# Binder variants against a bacterial Fe2OG dioxygenase domain-containing protein

Target sequence: MNQPDLLINDLFLLNSHSLFDSLISIINWDERILARKTASFGSPYNYSNISYDSCPMLNELLPIIDRLEENFGFRPNNCLVNYYTNGNSTMGFHSDSIDELMDDTGISIISLGAERIITFQNKQDKSIEHSYLLKSGSLLFMPQKTQQYWKHGILKQPETFGRISLTFRLLV

Starting minibinder: DWRFVGNPKETFQEELKRMSAEELAEHVAAMGLASAGSSEGDLERLRRLVSSFSPDQLVRIRAAFFATRQAARRRQ

Here is the predicted structure of the unmutated complex.
Amino acid sequence: MNQPDLLINDLFLLNSHSLFDSLISIINWDERILARKTASFGSPYNYSNISYDSCPMLNELLPIIDRLEENFGFRPNNCLVNYYTNGNSTMGFHSDSIDELMDDTGISIISLGAERIITFQNKQDKSIEHSYLLKSGSLLFMPQKTQQYWKHGILKQPETFGRISLTFRLLV
Amino acid sequence: DWRFVGNPKETFQEELKRMSAEELAEHVAAMGLASAGSSEGDLERLRRLVSSFSPDQLVRIRAAFFATRQAARRRQ
């Protein structure tokens, strides 16, 4: 497999900068991960050896969840929010756990704020890497099988400002 | 507009192959694609149609399949 299987919409949200500012204002960020700030909404979730308890879904995200259900045929019940405060804030290469995902669903990543590069690295051949620009308001959908063959990460990007990612999942 | 990276159409076709004939027949019938008489002909037609889908068509049809599967799970 020479490229990751992805579905991308570069103009999914038109109000992305307004939503970015709103979320920065209202979210109480978890800082247990050094490289970035986090928050989890909806069903409980375990990520990077960190447990996130159940939390009511944020009302500002409900219209997005409605559109995700319309586009993908399932309704996410969790959103993990990552806040990369600047270009030195990162996410190391990893694959998301699929054990907690409802079968036949995928992972939707919506980006807000600064543009960042996501890099996919092939698990069988680390010399195979592909990078994609995550524009503000874009959606990247990863079919569940992508986690089997690829790691992904957000590497350092000097001289960039903050980014929020909204990662939606349907957890069992 | 949606765009592909890699082979999302081929991945969807492989998902179809792993379903049982009964499960596939239910999904095809629910989507209005079934003809009278259950045969591999209907499934082969679906596979050929998927190969020609635009990104927007693939997103829409995948959504219909997954919604049908989620509804079936809730009936359990």

All structures and shifts in binding described here come from a computer's assessment of predicted interfaces, not from measurement.

## Round 1: Phe66→Val

Problem: Is the Phe66→Val variant predicted to bind the target more strongly than the starting design?

Solution: No, it is predicted to bind far more weakly. Phe66, in the binder's fourth helix, rests against target Asp104. With valine, the binder cannot be placed reliably, so its contacts are unknown. Valine branches close to the backbone, which may suit this helical site poorly. The starting design remains the reference, the best so far, on which the next change is made.

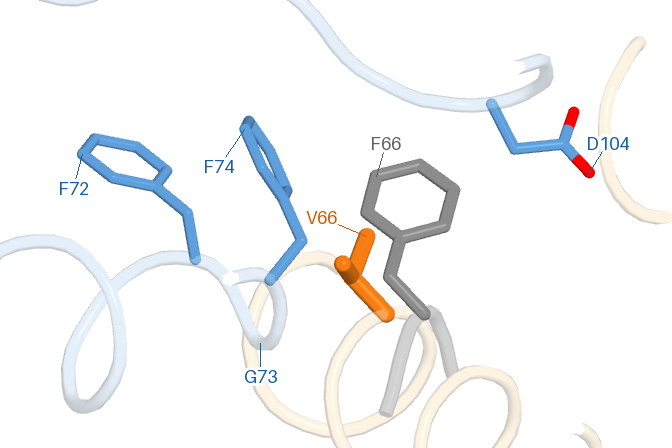
Phe66→Val near target Phe72, Gly73, Phe74 and Asp104, with the old side chain gray, the new one orange and target residues blue. Only one of the repeated predictions is pictured each time, with dashes for its possible hydrogen bonds; some don't hold up in repeat predictions, and the text doesn't count them.

## Round 2: Phe4→Leu and Gln70→Met

Problem: In which direction do Phe4→Leu and Gln70→Met push predicted binding?

Solution: Sharply upward. In the binder's strand, Phe4 lies against target Leu7, whereas Leu4 only grazes target Leu6 and Leu7. In the fourth helix, Gln70 leans on target Phe74, whereas Met70 just brushes target Gly73. Binder Gly6 also loses its backbone hydrogen bond with target Pro4.

These lighter contacts do not explain the gain, and neither change can be credited alone. Both enter the reference.

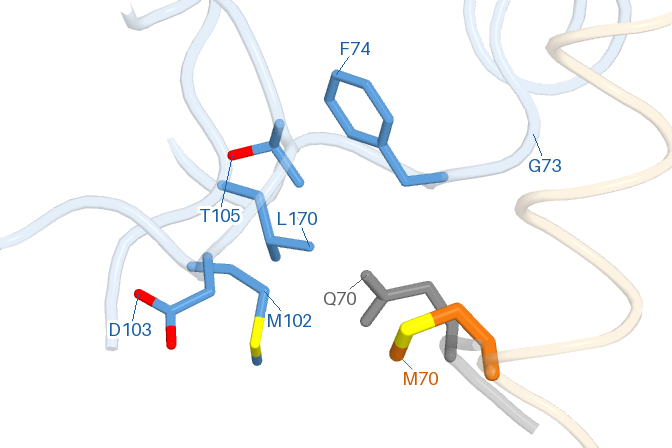
Gln70→Met, with target residues including Gly73, Phe74 and Met102.

## Round 3: Arg3→Met

Problem: Predict the effect of Arg3→Met on complex formation with the target.

Solution: Complex formation is predicted to be strongly disfavoured. Arg3, in the binder's strand, lies against target Ile8, pairs with it through the backbone and forms a salt bridge with target Asp10. The variant has no dependable modelled position on the target. Methionine is long but uncharged, so losing the salt bridge is a plausible cause. Arg3 stays.

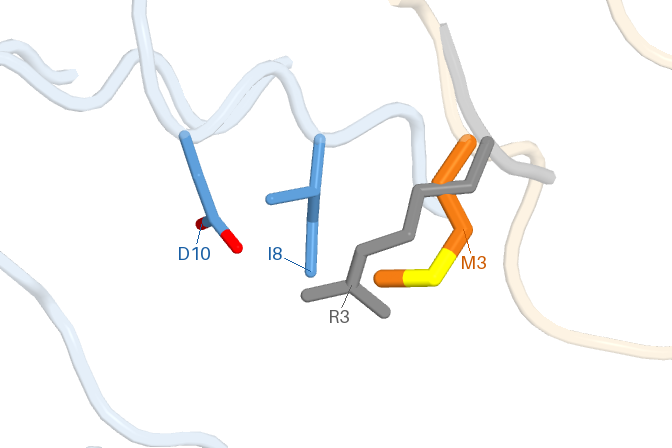
Arg3→Met beside target Ile8 and Asp10.

## Round 4: Trp2→Phe

Problem: Which way does the computed affinity for the target move with Trp2→Phe?

Solution: Steeply downward. Trp2, just before the binder's strand, nestles among target Leu7, Ile8, Asn9, Asn71, Phe72 and Leu139, bridging strand and helix residues. Phenylalanine leaves the binder's placement uncertain, perhaps because its single ring cannot span this largely nonpolar patch. The reference keeps Trp2.

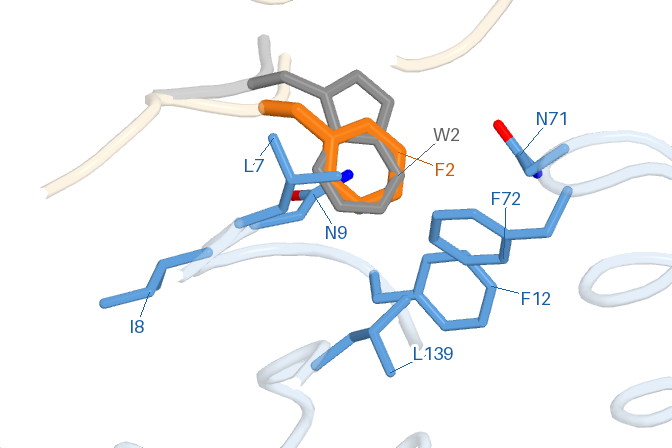
Trp2→Phe among target Leu7, Ile8, Asn9, Phe12, Asn71, Phe72 and Leu139.

## Round 5: Arg62→Val

Problem: True or false: Arg62→Val is expected to cost the binder some of its binding to the target.

Solution: True, and the predicted loss is large. Arg62, in the binder's fourth helix, only skims target Asp104 and Phe141, yet valine yields no trustworthy model of the complex. Such faint contacts do not account for the result, though a positive charge may be useful near the acidic Asp104. Arg62 is retained.

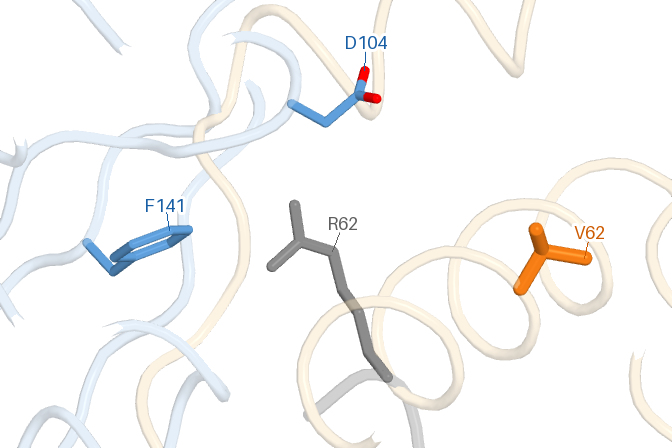
Arg62→Val, laid onto the reference pose, with target Asp104 and Phe141.

## Round 6: Trp2→Thr and Val59→His

Problem: Are Trp2→Thr and Val59→His tolerated without loss of predicted affinity?

Solution: No, predicted affinity falls a long way. In the reference, Trp2 covers the patch around target Leu7 and Phe72, while Val59, in the fourth helix, meets target Asn71. The variant cannot be positioned with confidence. Threonine is much smaller than tryptophan, and histidine is bulkier and more polar than valine, so either or both could be responsible. Neither is kept.

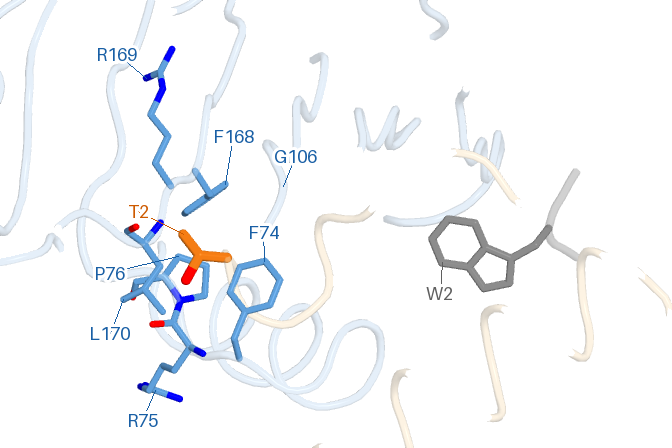
Trp2→Thr, laid onto the reference pose, with target residues including Phe74, Arg75 and Phe168.

## Round 7: Ala63→Ile

Problem: Is the Ala63→Ile variant predicted to bind the target more strongly?

Solution: No, its modelled binding is much weaker. Ala63, in the binder's fourth helix, sits against target Phe72, and isoleucine also reaches target Leu7 and Asn71. Binder Arg62 gains a salt bridge with target Asp5 and contact with target Leu7. However, binder Trp2 trades target Ile8 and Asn71 for Phe12, and binder Asn7 loses its hydrogen bond to target Asp5.

The extra bulk seems to shift the binder out of a better fit, so new contacts need not mean improvement. Ala63 stays.

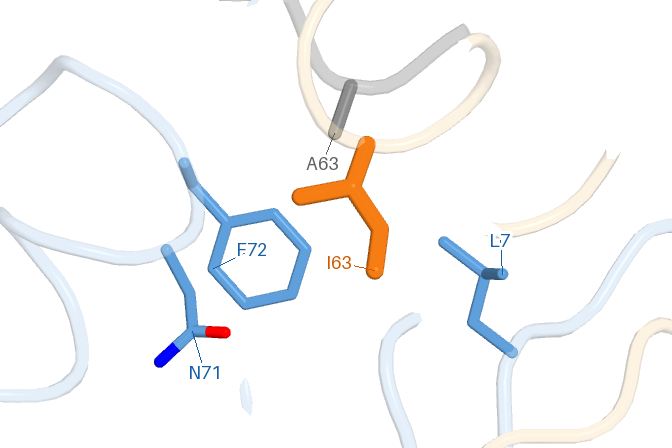
Ala63→Ile, with the old binder laid onto the new pose, beside target Leu7, Asn71 and Phe72.

## Round 8: Val59→Ser

Problem: In which direction does Val59→Ser push modelled binding?

Solution: Far downward. Binder Val59 presses against target Asn71, and with serine no reliable arrangement emerges. The small polar side chain probably lacks the nonpolar surface that helps valine seat the fourth helix against the target. The reference is unchanged.

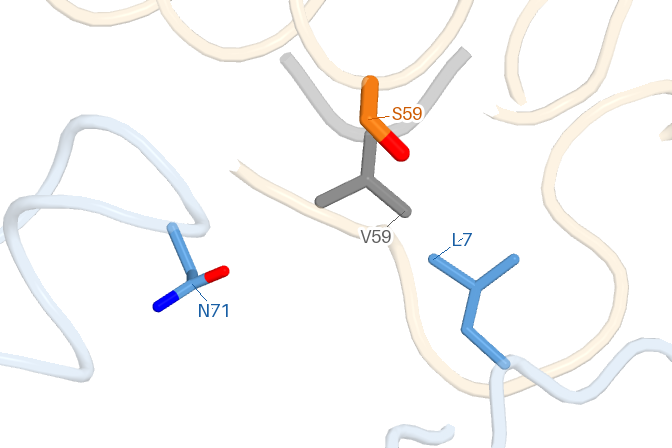
Val59→Ser, laid onto the reference pose, with target Leu7 and Asn71.

## Round 9: Arg62→Leu

Problem: Predict the effect of Arg62→Leu on complex formation.

Solution: Complex formation is predicted to be heavily disfavoured. Binder Arg62 lightly touches target Asp104 and Phe141, while the leucine variant's placement is unresolved. Leucine suits helices better than valine does, so the loss with both suggests that arginine's charge or reach matters. Arg62 remains.

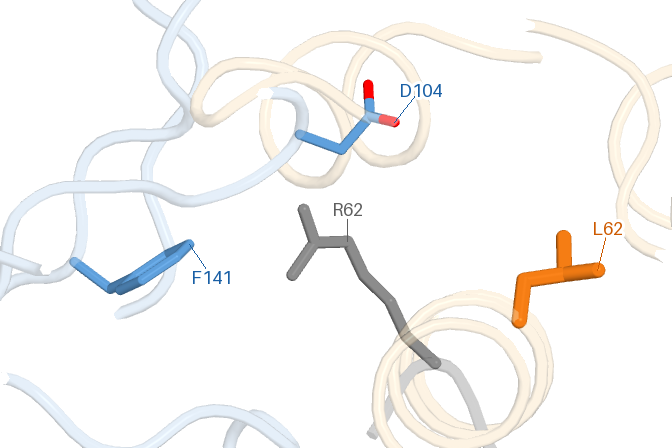
Arg62→Leu, laid onto the reference pose, near target Asp104 and Phe141.

## Round 10: Leu4→Met

Problem: Which way does the predicted affinity move with Leu4→Met?

Solution: Downward. At this position in the binder's strand, both side chains only graze target Leu6 and Leu7. Elsewhere, binder Trp2 gains a hydrogen bond to target Asn71, and binder Thr11 meets target Lys145. Against that, binder Pro8 loses contact with target Leu7, and binder Glu15 approaches target Asp104, bringing two negative charges together. These costs may outweigh the gains. Leu4 is kept.

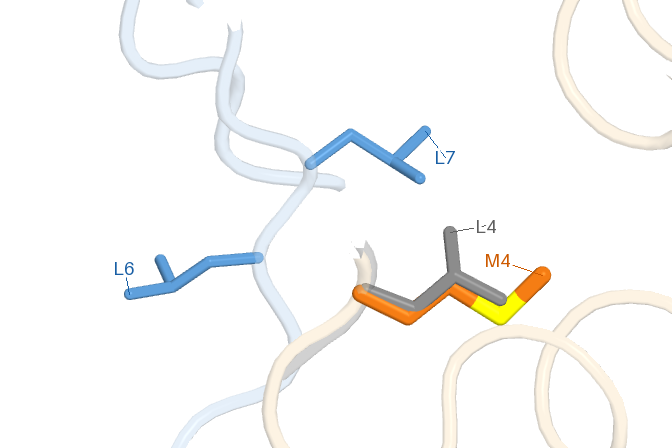
Leu4→Met beside target Leu6 and Leu7.

## Round 11: Arg3→Ser

Problem: True or false: Arg3→Ser would cost the binder some of its predicted binding.

Solution: True, the computed loss is large. Serine cannot reproduce the salt bridge from binder Arg3 to target Asp10, and the variant gives no convincing complex. Since long and short neutral replacements both fare badly, charge is the likely common factor. The change is dropped.

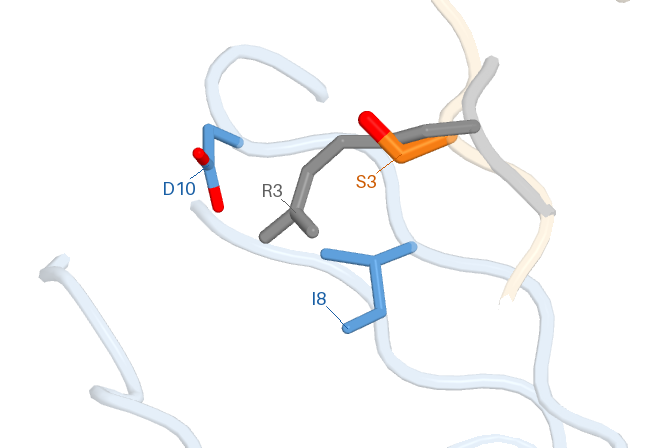
Arg3→Ser with target Ile8 and Asp10.

## Round 12: Phe66→Ser

Problem: Is Phe66→Ser tolerated without loss of computed affinity?

Solution: Yes, and computed affinity even improves. In the current reference, binder Phe66 lies across target Gly73, Phe74, Asp104 and Thr105. Serine keeps the Gly73 contact and hydrogen bonds to the backbone of target Phe72. Binder Ala67 gains contact and a backbone hydrogen bond with target Gly73, and binder Arg69 settles against target Asp104.

A small polar side chain may let the helix approach this target loop in a way branched valine does not, although valine is tested only in the starting design. Ser66 joins the reference.

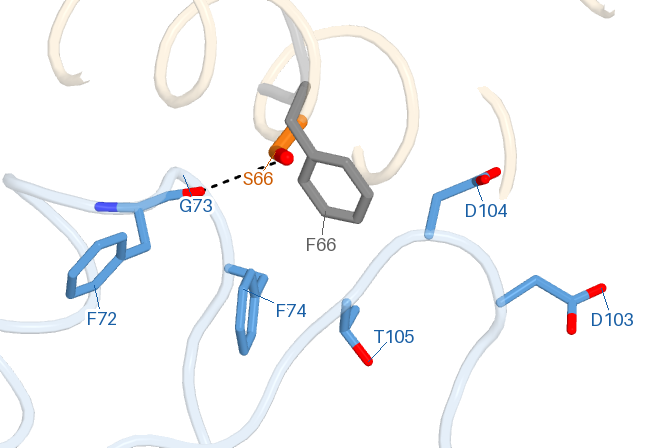
Phe66→Ser with target Phe72, Gly73, Phe74, Asp103, Asp104 and Thr105.

## Round 13: Arg62→Met and Met70→Phe

Problem: Is the variant with Arg62→Met and Met70→Phe predicted to bind more strongly?

Solution: No, it is expected to bind far more weakly. Binder Arg62 now skims target Leu7, Phe72 and Phe141, while binder Met70 rests on target Phe74 and Met102. The variant's position is too uncertain to compare contacts. Earlier rounds cast suspicion on removing Arg62, but a rigid ring at position 70 could also contribute. Neither change is carried forward.

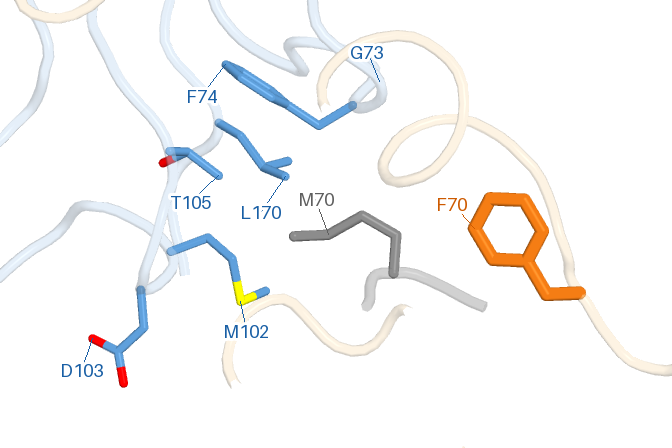
Met70→Phe, laid onto the reference pose, with target residues including Phe74 and Met102.

## Round 14: Asp1→Ser and Phe53→Ala

Problem: In which direction do Asp1→Ser and Phe53→Ala push predicted binding?

Solution: Upward. At the binder's N terminus, aspartate and serine alike only brush target Ile8 and Asn9. Position 53, in a binder loop, has no lasting target contact before or after. Binder Val5 gains contact with target Ile8, while binder Ala67 sits less snugly on target Gly73. Removing a negative charge in the neighbourhood of target Asp10 might help, but the two changes' effects cannot be separated. Both enter the reference.

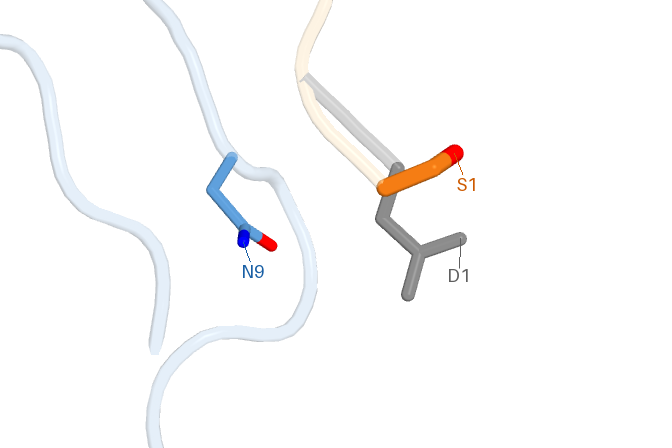
Asp1→Ser beside target Asn9.

## Round 15: Phe65→Gly

Problem: Predict the effect of Phe65→Gly on complex formation.

Solution: Complex formation is predicted to be favoured. Neither residue at this site in the binder's fourth helix touches the target consistently. Binder Val59 regains contact with target Asn71, while binder Val5 leaves target Ile8 and binder Ser66 loses its hydrogen bond to target Phe72. These shifts offer no clear explanation, and glycine usually destabilises helices. Gly65 joins the reference.

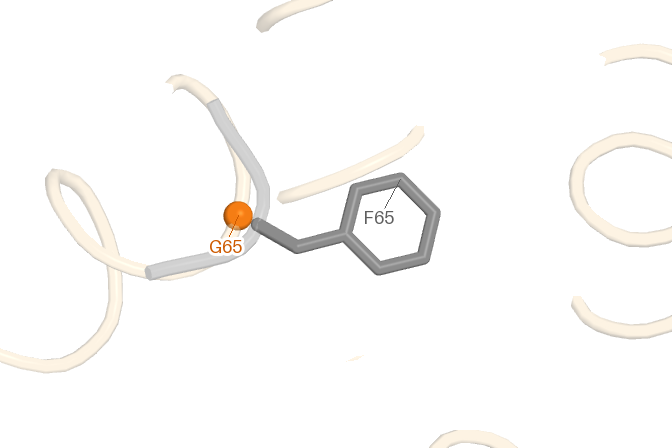
Phe65→Gly, with no target residue close enough to be drawn.

## What this target wants from a binder

The best design overall carries Asp1→Ser, Phe4→Leu, Phe53→Ala, Phe65→Gly, Phe66→Ser and Gln70→Met. Its interface is modelled with confidence, and it is predicted to bind far better than the starting design.

Final sequence: SWRLVGNPKETFQEELKRMSAEELAEHVAAMGLASAGSSEGDLERLRRLVSSASPDQLVRIRAAGSATRMAARRRQ

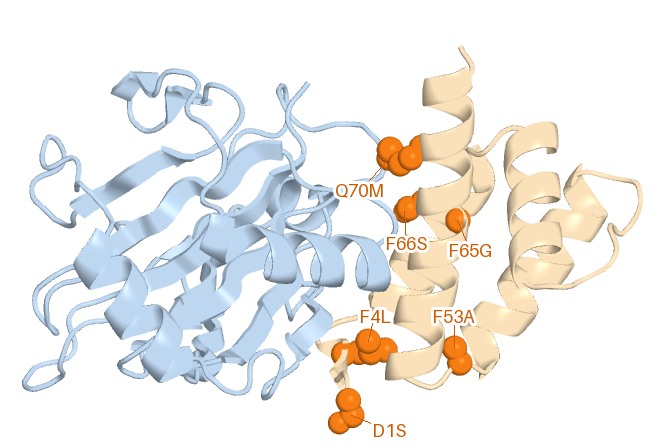
The whole final complex, with the target pale blue, the binder pale orange and side chains that differ from the start as orange spheres.

The predictions favour a binder that holds the target with both a strand and a helix. On the strand side, binder Arg3 and Val5 pair with the backbone of target Ile8 and Leu6. Position 2 is best served by tryptophan's broad ring, and position 3 by a positive side chain that reaches target Asp10. Leucine is preferred to methionine at position 4.

Along the helix, the predictions favour nonpolar valine at 59 against target Asn71, arginine at 62, little alanine at 63 against target Phe72, and serine at 66 beside target Gly73, whose backbone bonds to binder Ala67. The binder's flexible, nonpolar Met70 covers target Phe74 and Met102, while its Arg69 and Arg73 form salt bridges with target Asp104, though none of these three is tested alone.

The computed results argue against shrinking binder Trp2, neutralising Arg3 or Arg62, making position 59 polar, or placing branched side chains such as isoleucine at 63 and valine at 66.